# Fitting a nanobody to a mixed polar and nonpolar site

A surface that mixes oily side chains with polar and charged ones asks two things of a binder: cover the nonpolar atoms, and compensate any polar group that loses its water. This site on a DUF952 domain-containing protein from Bacteroidota poses that problem to a nanobody. All structures and binding effects here are computed rather than measured.

Target sequence: MDKNIIFHITTAKDWQNALKKGRYSAASLDSEGFIHSSTAEQVTDTANRFFSGQKDLVLLCIDASAIRAPLKYEAPLNHHHANPKETGLYPHIYGVIHLDEVVEVLNFPHDEDELFRLDNIKGITKHL

Starting nanobody: QVQLQESGGGLVQAGGSLRLSCAVSGITASTYNNYWYRQAPGKQRELVAIIFTNGLTAYADSAKGRFTISRDNTKNTVYLQMDNLKPEDTAVYYCNAGRLGTRYWGQGTQVTVSS

Predicted complex (target, then binder):
Amino acid sequence: MDKNIIFHITTAKDWQNALKKGRYSAASLDSEGFIHSSTAEQVTDTANRFFSGQKDLVLLCIDASAIRAPLKYEAPLNHHHANPKETGLYPHIYGVIHLDEVVEVLNFPHDEDELFRLDNIKGITKHL
Amino acid sequence: QVQLQESGGGLVQAGGSLRLSCAVSGITASTYNNYWYRQAPGKQRELVAIIFTNGLTAYADSAKGRFTISRDNTKNTVYLQMDNLKPEDTAVYYCNAGRLGTRYWGQGTQVTVSS
């Protein structure tokens, strides 16, 4: 019942580059100081708000208990202005993600109407 | 009872090759990510290679181009092929099977690379 999985949305291309480099980093680590991630309850809203229309997305399923970088649950940044009811705290990863902290990588497609849904992610159930 | 048993270690001259095996029992190896780690004397244990449940692989910088992780599902066994070995590769090598909330470790096998 305890869920220690957090999720990071990225492109298949960026994940392939991380495999070649031996670690994963995102542009936000340089620009904001941390890598954005989501809980299971947050991930589809995040995908639909910020990744709409993007193809070839993957979901990195990360063991939060195993992350070496500092992990902080913080309020969303002000760039979320269009959602005033947003009150949850989001996991922010203050450093690179090491490959052995990623427990699975799942394709994250959207529907014909460009919505992302958990039901469309093969293999997600064991992480919820 | 889950058991991971490494074998295939030993003494080899620099430039040589070894193939490590990790025989897995009590679980189906392919339903876990499978890892090879190593630990040299006086150093921290470090990741060498991963094979994920979907078959993708990843390698530490020190292993790329020389080491290959693979899995034989019919034998429930994970392998590490090590080519062009260097004295710096001398370490105890451990296999590991892991997924959320669960990790199993082997006992380790010694690899010694002489110059």

Numbering is sequential along each chain and follows no antibody scheme.

In the starting model, binder Y35, L47 and I50 surround target D100, while binder Y37 hydrogen-bonds to that aspartate and binder R103 to its backbone. In the binder's CDR2 loop, I50 and A58 rest against target L99, and F52 against target W15. Binder L100, in CDR3, meets target I5 and D63. Binder N33 and K64 hydrogen-bond to the target backbone at V103 and K20, respectively.

## Mutant 1: Y35R/Y59N

The thing to know about Y35R/Y59N is that it is predicted to weaken the interaction. Beforehand, binder Y35 lies against target D100 and binder Y59 grazes target G22. Arginine beside aspartate looks attractive, but the mutant cannot be placed reliably, so no salt bridge can be assumed. Losing either ring may matter. The starting design stays.

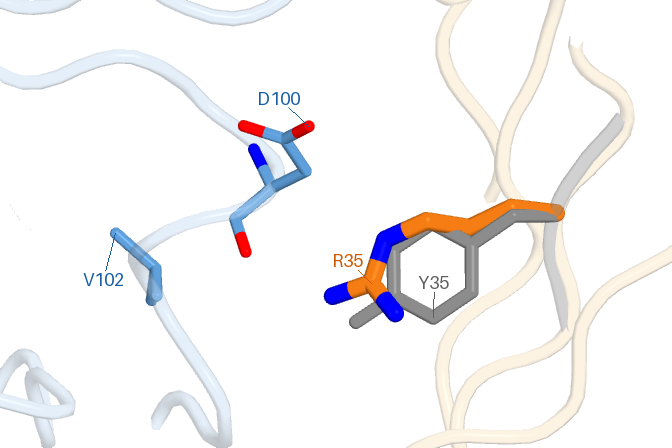
Y35R laid onto the earlier pose near target D100 and V102, with the old side chain gray, the new one orange and target residues blue. In every panel, a dashed line is a polar contact in that particular model; only those that persist from model to model count as bonds in the text.

## Mutant 2: I50T/F52G

Variant I50T/F52G, assessed against the target, shows a predicted loss in affinity. Binder I50 originally covers target L99 and D100, and binder F52 meets target W15. The new contacts are uncertain, but threonine is smaller and more polar than isoleucine, and glycine has no side chain, so lost nonpolar packing is a plausible cause. Neither is kept.

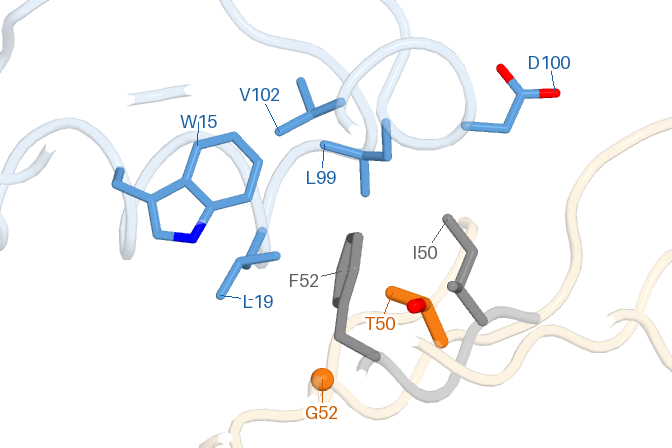
I50T/F52G with target W15, L19, L99, D100 and V102.

## Mutant 3: F52Y/L100F

Relative to the best design so far, F52Y/L100F is expected to bind worse. Both mutations enlarge binder residues already in contact, one with target W15 and the other with target I5 and D63. Crowding is conceivable, but no dependable arrangement emerges to show it. The pair is dropped.

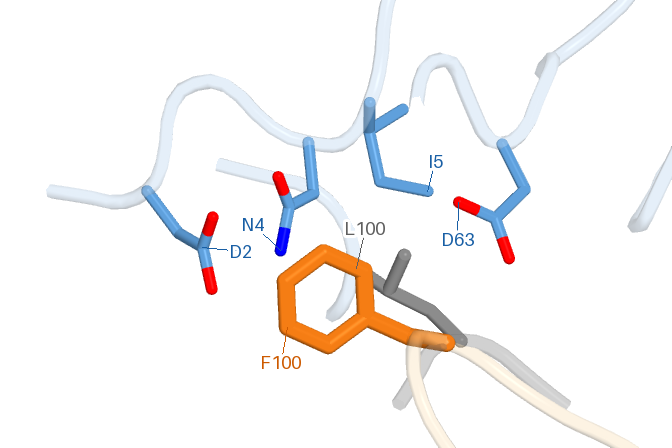
L100F with target D2, N4, I5 and D63.

## Mutant 4: F52Y

Taken alone, F52Y weakens the modelled interaction. It adds just a hydroxyl to the ring beside target W15, yet the binder's placement becomes uncertain. In this background, the hydroxyl may cost more to bury than it earns. The starting design remains the best so far.

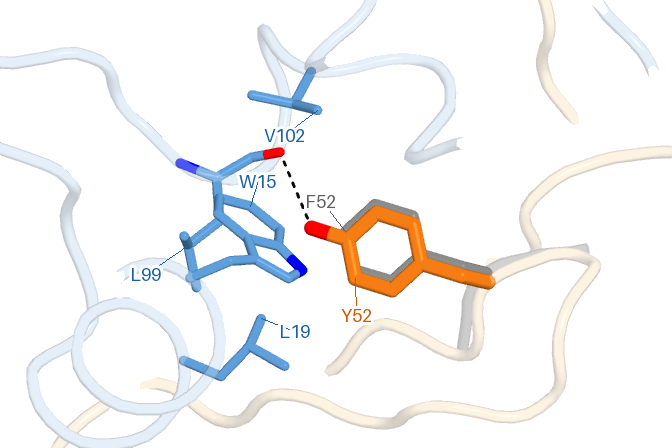
F52Y with target W15, L19, L99 and V102.

## Mutant 5: L56E

Variant L56E brings a large gain in predicted affinity. The CDR2 leucine only brushes target W15, Q16 and L19, whereas glutamate hydrogen-bonds to W15 and Q16 and lies against L19. Its carboxylate can accept bonds from indole and amide groups while its methylenes cover nonpolar surface, which probably explains the fit.

Elsewhere, binder A58 gains contact with target L19, and binder L100 with target H127. L56E is carried forward.

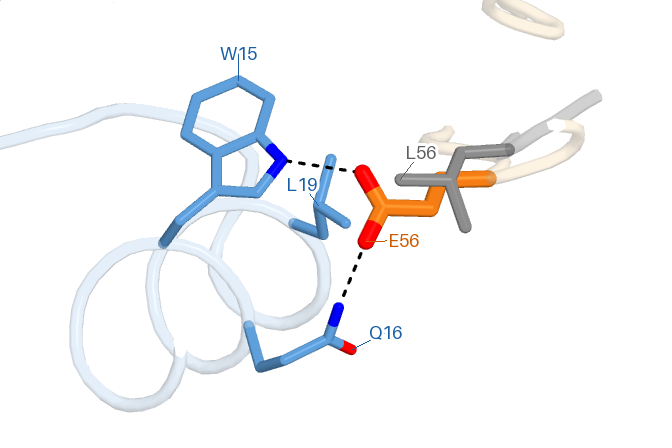
L56E with target W15, Q16 and L19.

## Mutant 6: Y35D/A58E

Compared with the best design so far, Y35D/A58E is predicted to bind far worse. Binder Y35 had rested on target D100, and binder A58 on target L19. The mutant's geometry is unresolved, but one new acid would face a like charge and the other an oily side chain. Either could be costly, and both are discarded.

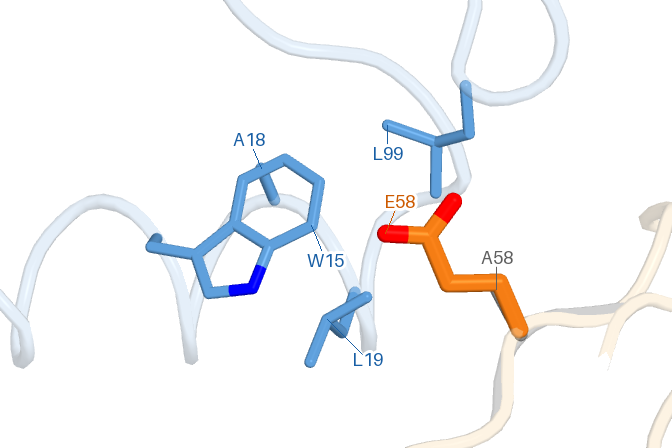
A58E laid onto the earlier pose, with target W15, A18, L19 and L99.

## Mutant 7: R99I

The main point about R99I is that it greatly weakens the computed interaction. The binder's CDR3 arginine only skims target V103, while isoleucine settles against target H127. These contacts do not explain the loss, a reminder that light contact need not make a residue dispensable. Arginine stays.

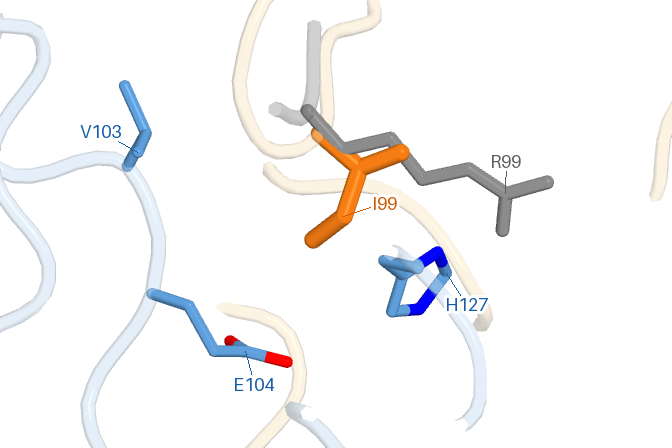
R99I with target V103, E104 and H127.

## Mutant 8: T53D/T57D

Variant T53D/T57D, modelled against the target, shows a large loss in affinity. In the best design so far, binder T53 hydrogen-bonds to target E104 and binder T57 grazes target L19. No trustworthy placement is found for the mutant. A charged aspartate cannot donate threonine's hydrogen bond and may repel E104, though either mutation could be responsible. Both threonines remain.

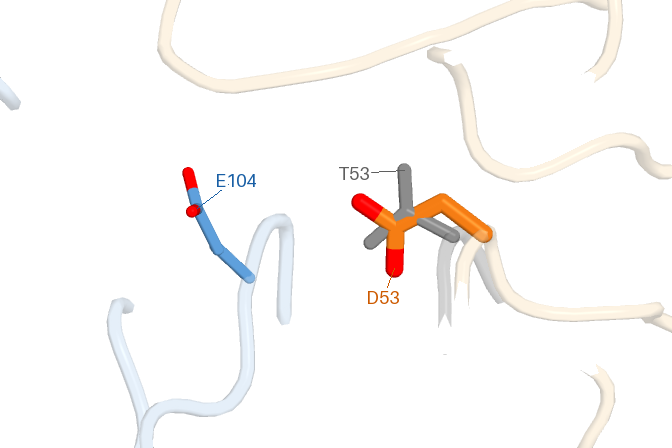
T53D with target E104.

## Mutant 9: Y35F/G101Y

Relative to the best design so far, Y35F/G101Y is expected to bind far worse. Binder Y35 loses its hydroxyl beside target D100, and binder G101, which has no lasting target contact, gains a bulky ring. The resulting contacts are unclear. The hydroxyl may matter, or CDR3 may need glycine's flexibility. Neither mutation is retained.

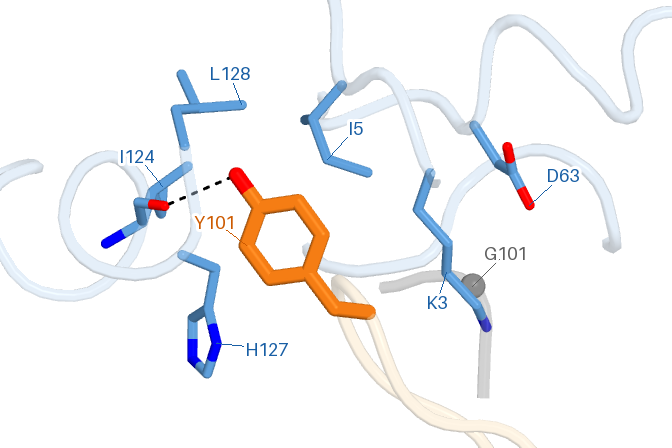
G101Y with target K3, I5, D63, I124, H127 and L128.

## Mutant 10: Y59I

The thing to know about Y59I is that it strengthens the predicted interaction. Binder Y59 only brushes target G22, and isoleucine makes no persistent contact with the target. Direct contacts therefore leave the gain unexplained, although a branched side chain might influence the shape of CDR2. Y59I joins L56E in the best design so far.

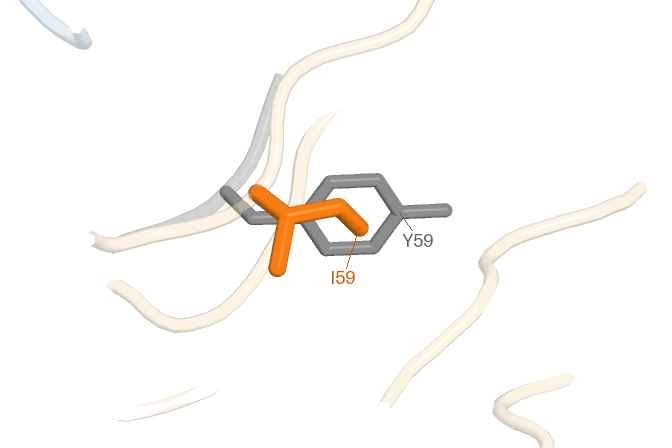
Y59I, with no target residue near enough to be drawn.

## Mutant 11: F52Y/L100W

For variant F52Y/L100W, the prediction is a loss in affinity. Binder F52 by now contacts target W15, L19 and V102. Tyrosine gives up V102 but hydrogen-bonds to the backbone of target L99.

Binder L100 meets target I5, D63, V103 and H127, whereas tryptophan lies against target K126 and H127. The bond from binder T53 to target E104 also disappears. These losses may outweigh the new contacts, and the pair is dropped.

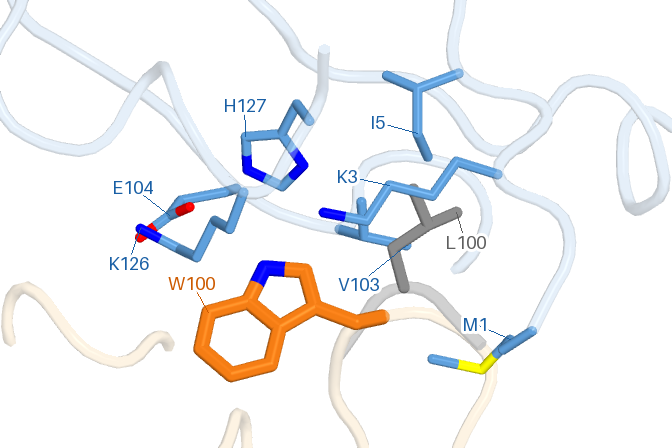
L100W with nearby target residues, including I5, V103, K126 and H127.

## Mutant 12: F52Y/T57I

Against the best design so far, F52Y/T57I is predicted to bind worse. Binder Y52 again trades contact with target V102 for a bond to the backbone of target L99. Binder I57 grazes target L19 just as threonine does, so its extra nonpolar surface seems to buy little. Neither mutation is carried forward.

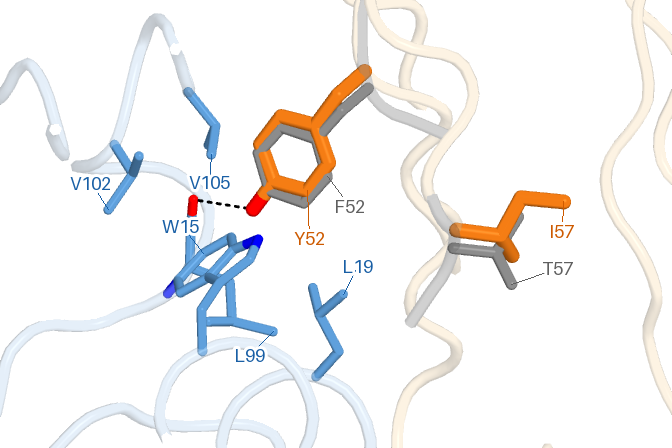
F52Y/T57I with target W15, L19, L99, V102 and V105.

## Mutant 13: F52Y/A58G

The main point about F52Y/A58G is that it strengthens the modelled interaction. Binder Y52 now bonds to the backbone of target L99 while keeping target W15, L19 and V102 against its ring. Binder A58 had pressed on target L19, whereas glycine only skims target L19 and L99.

Removing the methyl group may give tyrosine room to settle, but A58G is not tested alone, so the credit belongs to the pair. The gain comes despite binder I50 losing contact with target D100, and binder T53 and K64 losing their bonds to target E104 and K20. Both mutations are kept.

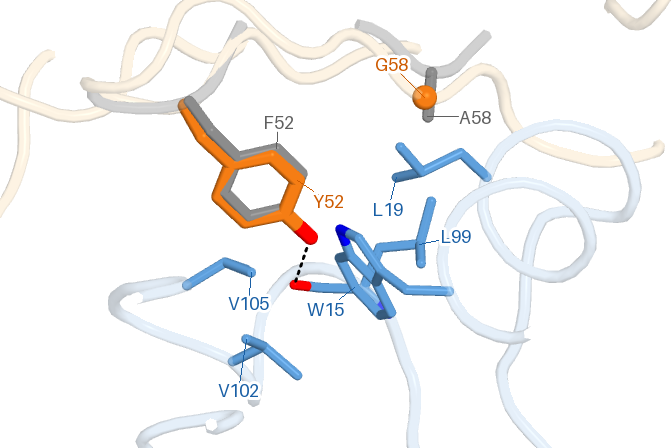
F52Y/A58G with target W15, L19, L99, V102 and V105.

## Mutant 14: Y35L/G58D

Variant Y35L/G58D, assessed against the target, shows a large loss in predicted affinity. Leucine removes the ring lying on target D100, and aspartate adds bulk and charge where glycine approaches target L19 and L99. Both are plausible penalties, though the mutant's binding arrangement is too uncertain to check. Binder Y35 and G58 stay.

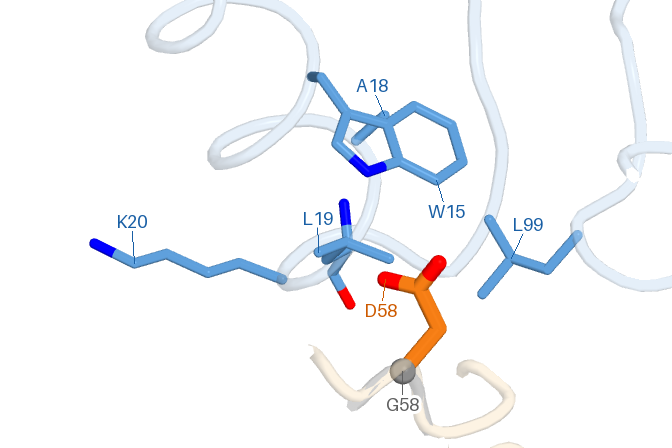
G58D laid onto the earlier pose, with target W15, A18, L19, K20 and L99.

## Mutant 15: N54D

Relative to the best design so far, N54D is expected to bind far worse. Binder N54 lightly touches target V105. With aspartate, the nanobody sits differently, and the new side chain contacts target K21 and forms a salt bridge with target R23. That bridge apparently cannot repay leaving the earlier arrangement. Asparagine is retained.

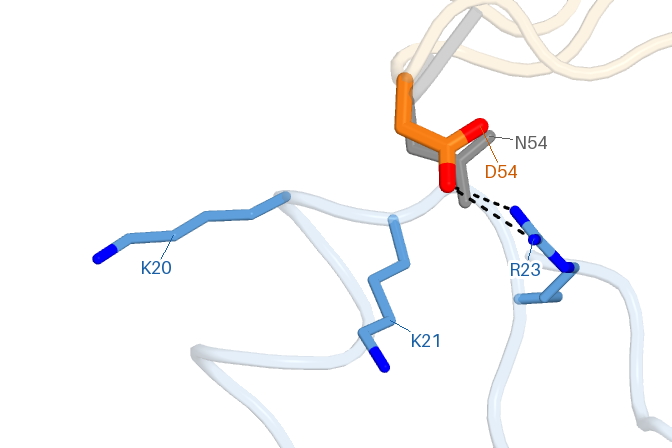
N54D with target K20, K21 and R23, the old binder laid onto the new pose.

## Mutant 16: E56L

The thing to know about E56L is that it greatly weakens the predicted interaction. Restoring leucine removes the hydrogen bonds to target W15 and Q16, leaving only glancing contact with them, and loses the packing against target L19. This mirrors mutant 5 and suggests that glutamate still matters after the neighbouring changes. Binder E56 stays.

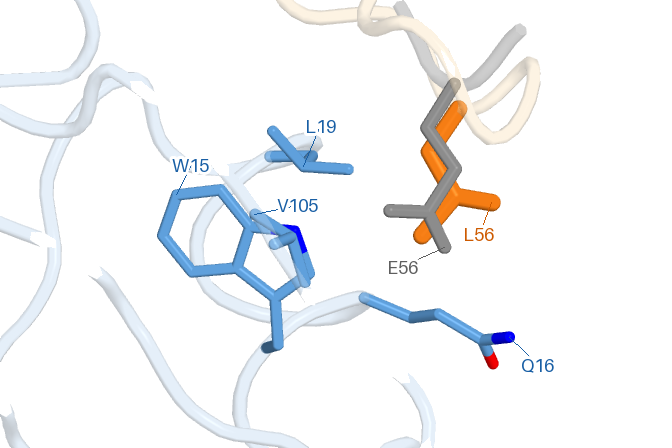
E56L with target W15, Q16, L19 and V105.

## The final design and what this target wants

The best design overall is mutant 13, which carries F52Y/L56E/A58G/Y59I. It is predicted to bind far better than the starting nanobody, and its interface is modelled with confidence.

Final sequence: QVQLQESGGGLVQAGGSLRLSCAVSGITASTYNNYWYRQAPGKQRELVAIIYTNGETGIADSAKGRFTISRDNTKNTVYLQMDNLKPEDTAVYYCNAGRLGTRYWGQGTQVTVSS

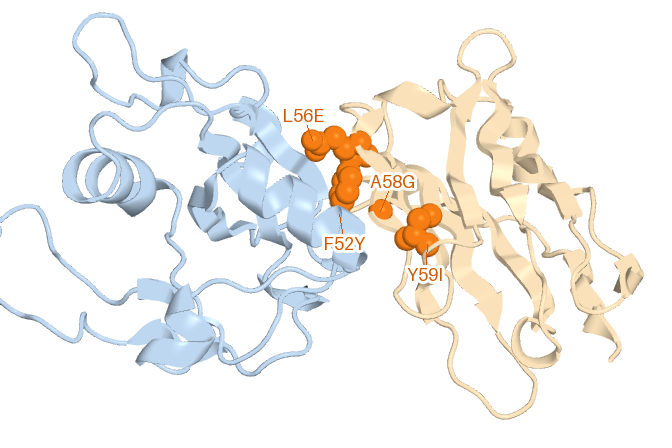
The whole final complex, with the target pale blue, the binder pale orange and side chains that differ from the start as orange spheres.

The predictions favor a binder that combines packing with hydrogen bonds along the target helix bearing W15, Q16 and L19. Glutamate at binder position 56 has the clearest support. Position 52 appears to need an aromatic ring against target W15, L19 and V102, with tyrosine improving on phenylalanine only when paired with glycine at 58. Isoleucine is preferred to tyrosine at 59, for reasons the contacts do not reveal.

The rest of the modelled interface is inherited. Binder Y35, Y37 and L47 hold target D100, and binder N33 bonds to the backbone of target V103. Aliphatic side chains complete it, with binder I50 against target L99 and binder L100 against target K3 and I5.

The predictions disfavor leucine at binder position 56, aspartate at 54 and isoleucine at 99. Paired mutations also argue, less directly, against replacing binder Y35, shrinking 50 and 52, placing large rings at 100 or 101, and adding acids at 53, 57 or 58. Negative charge is thus favored only locally, at position 56, where the target offers hydrogen-bond donors to receive it.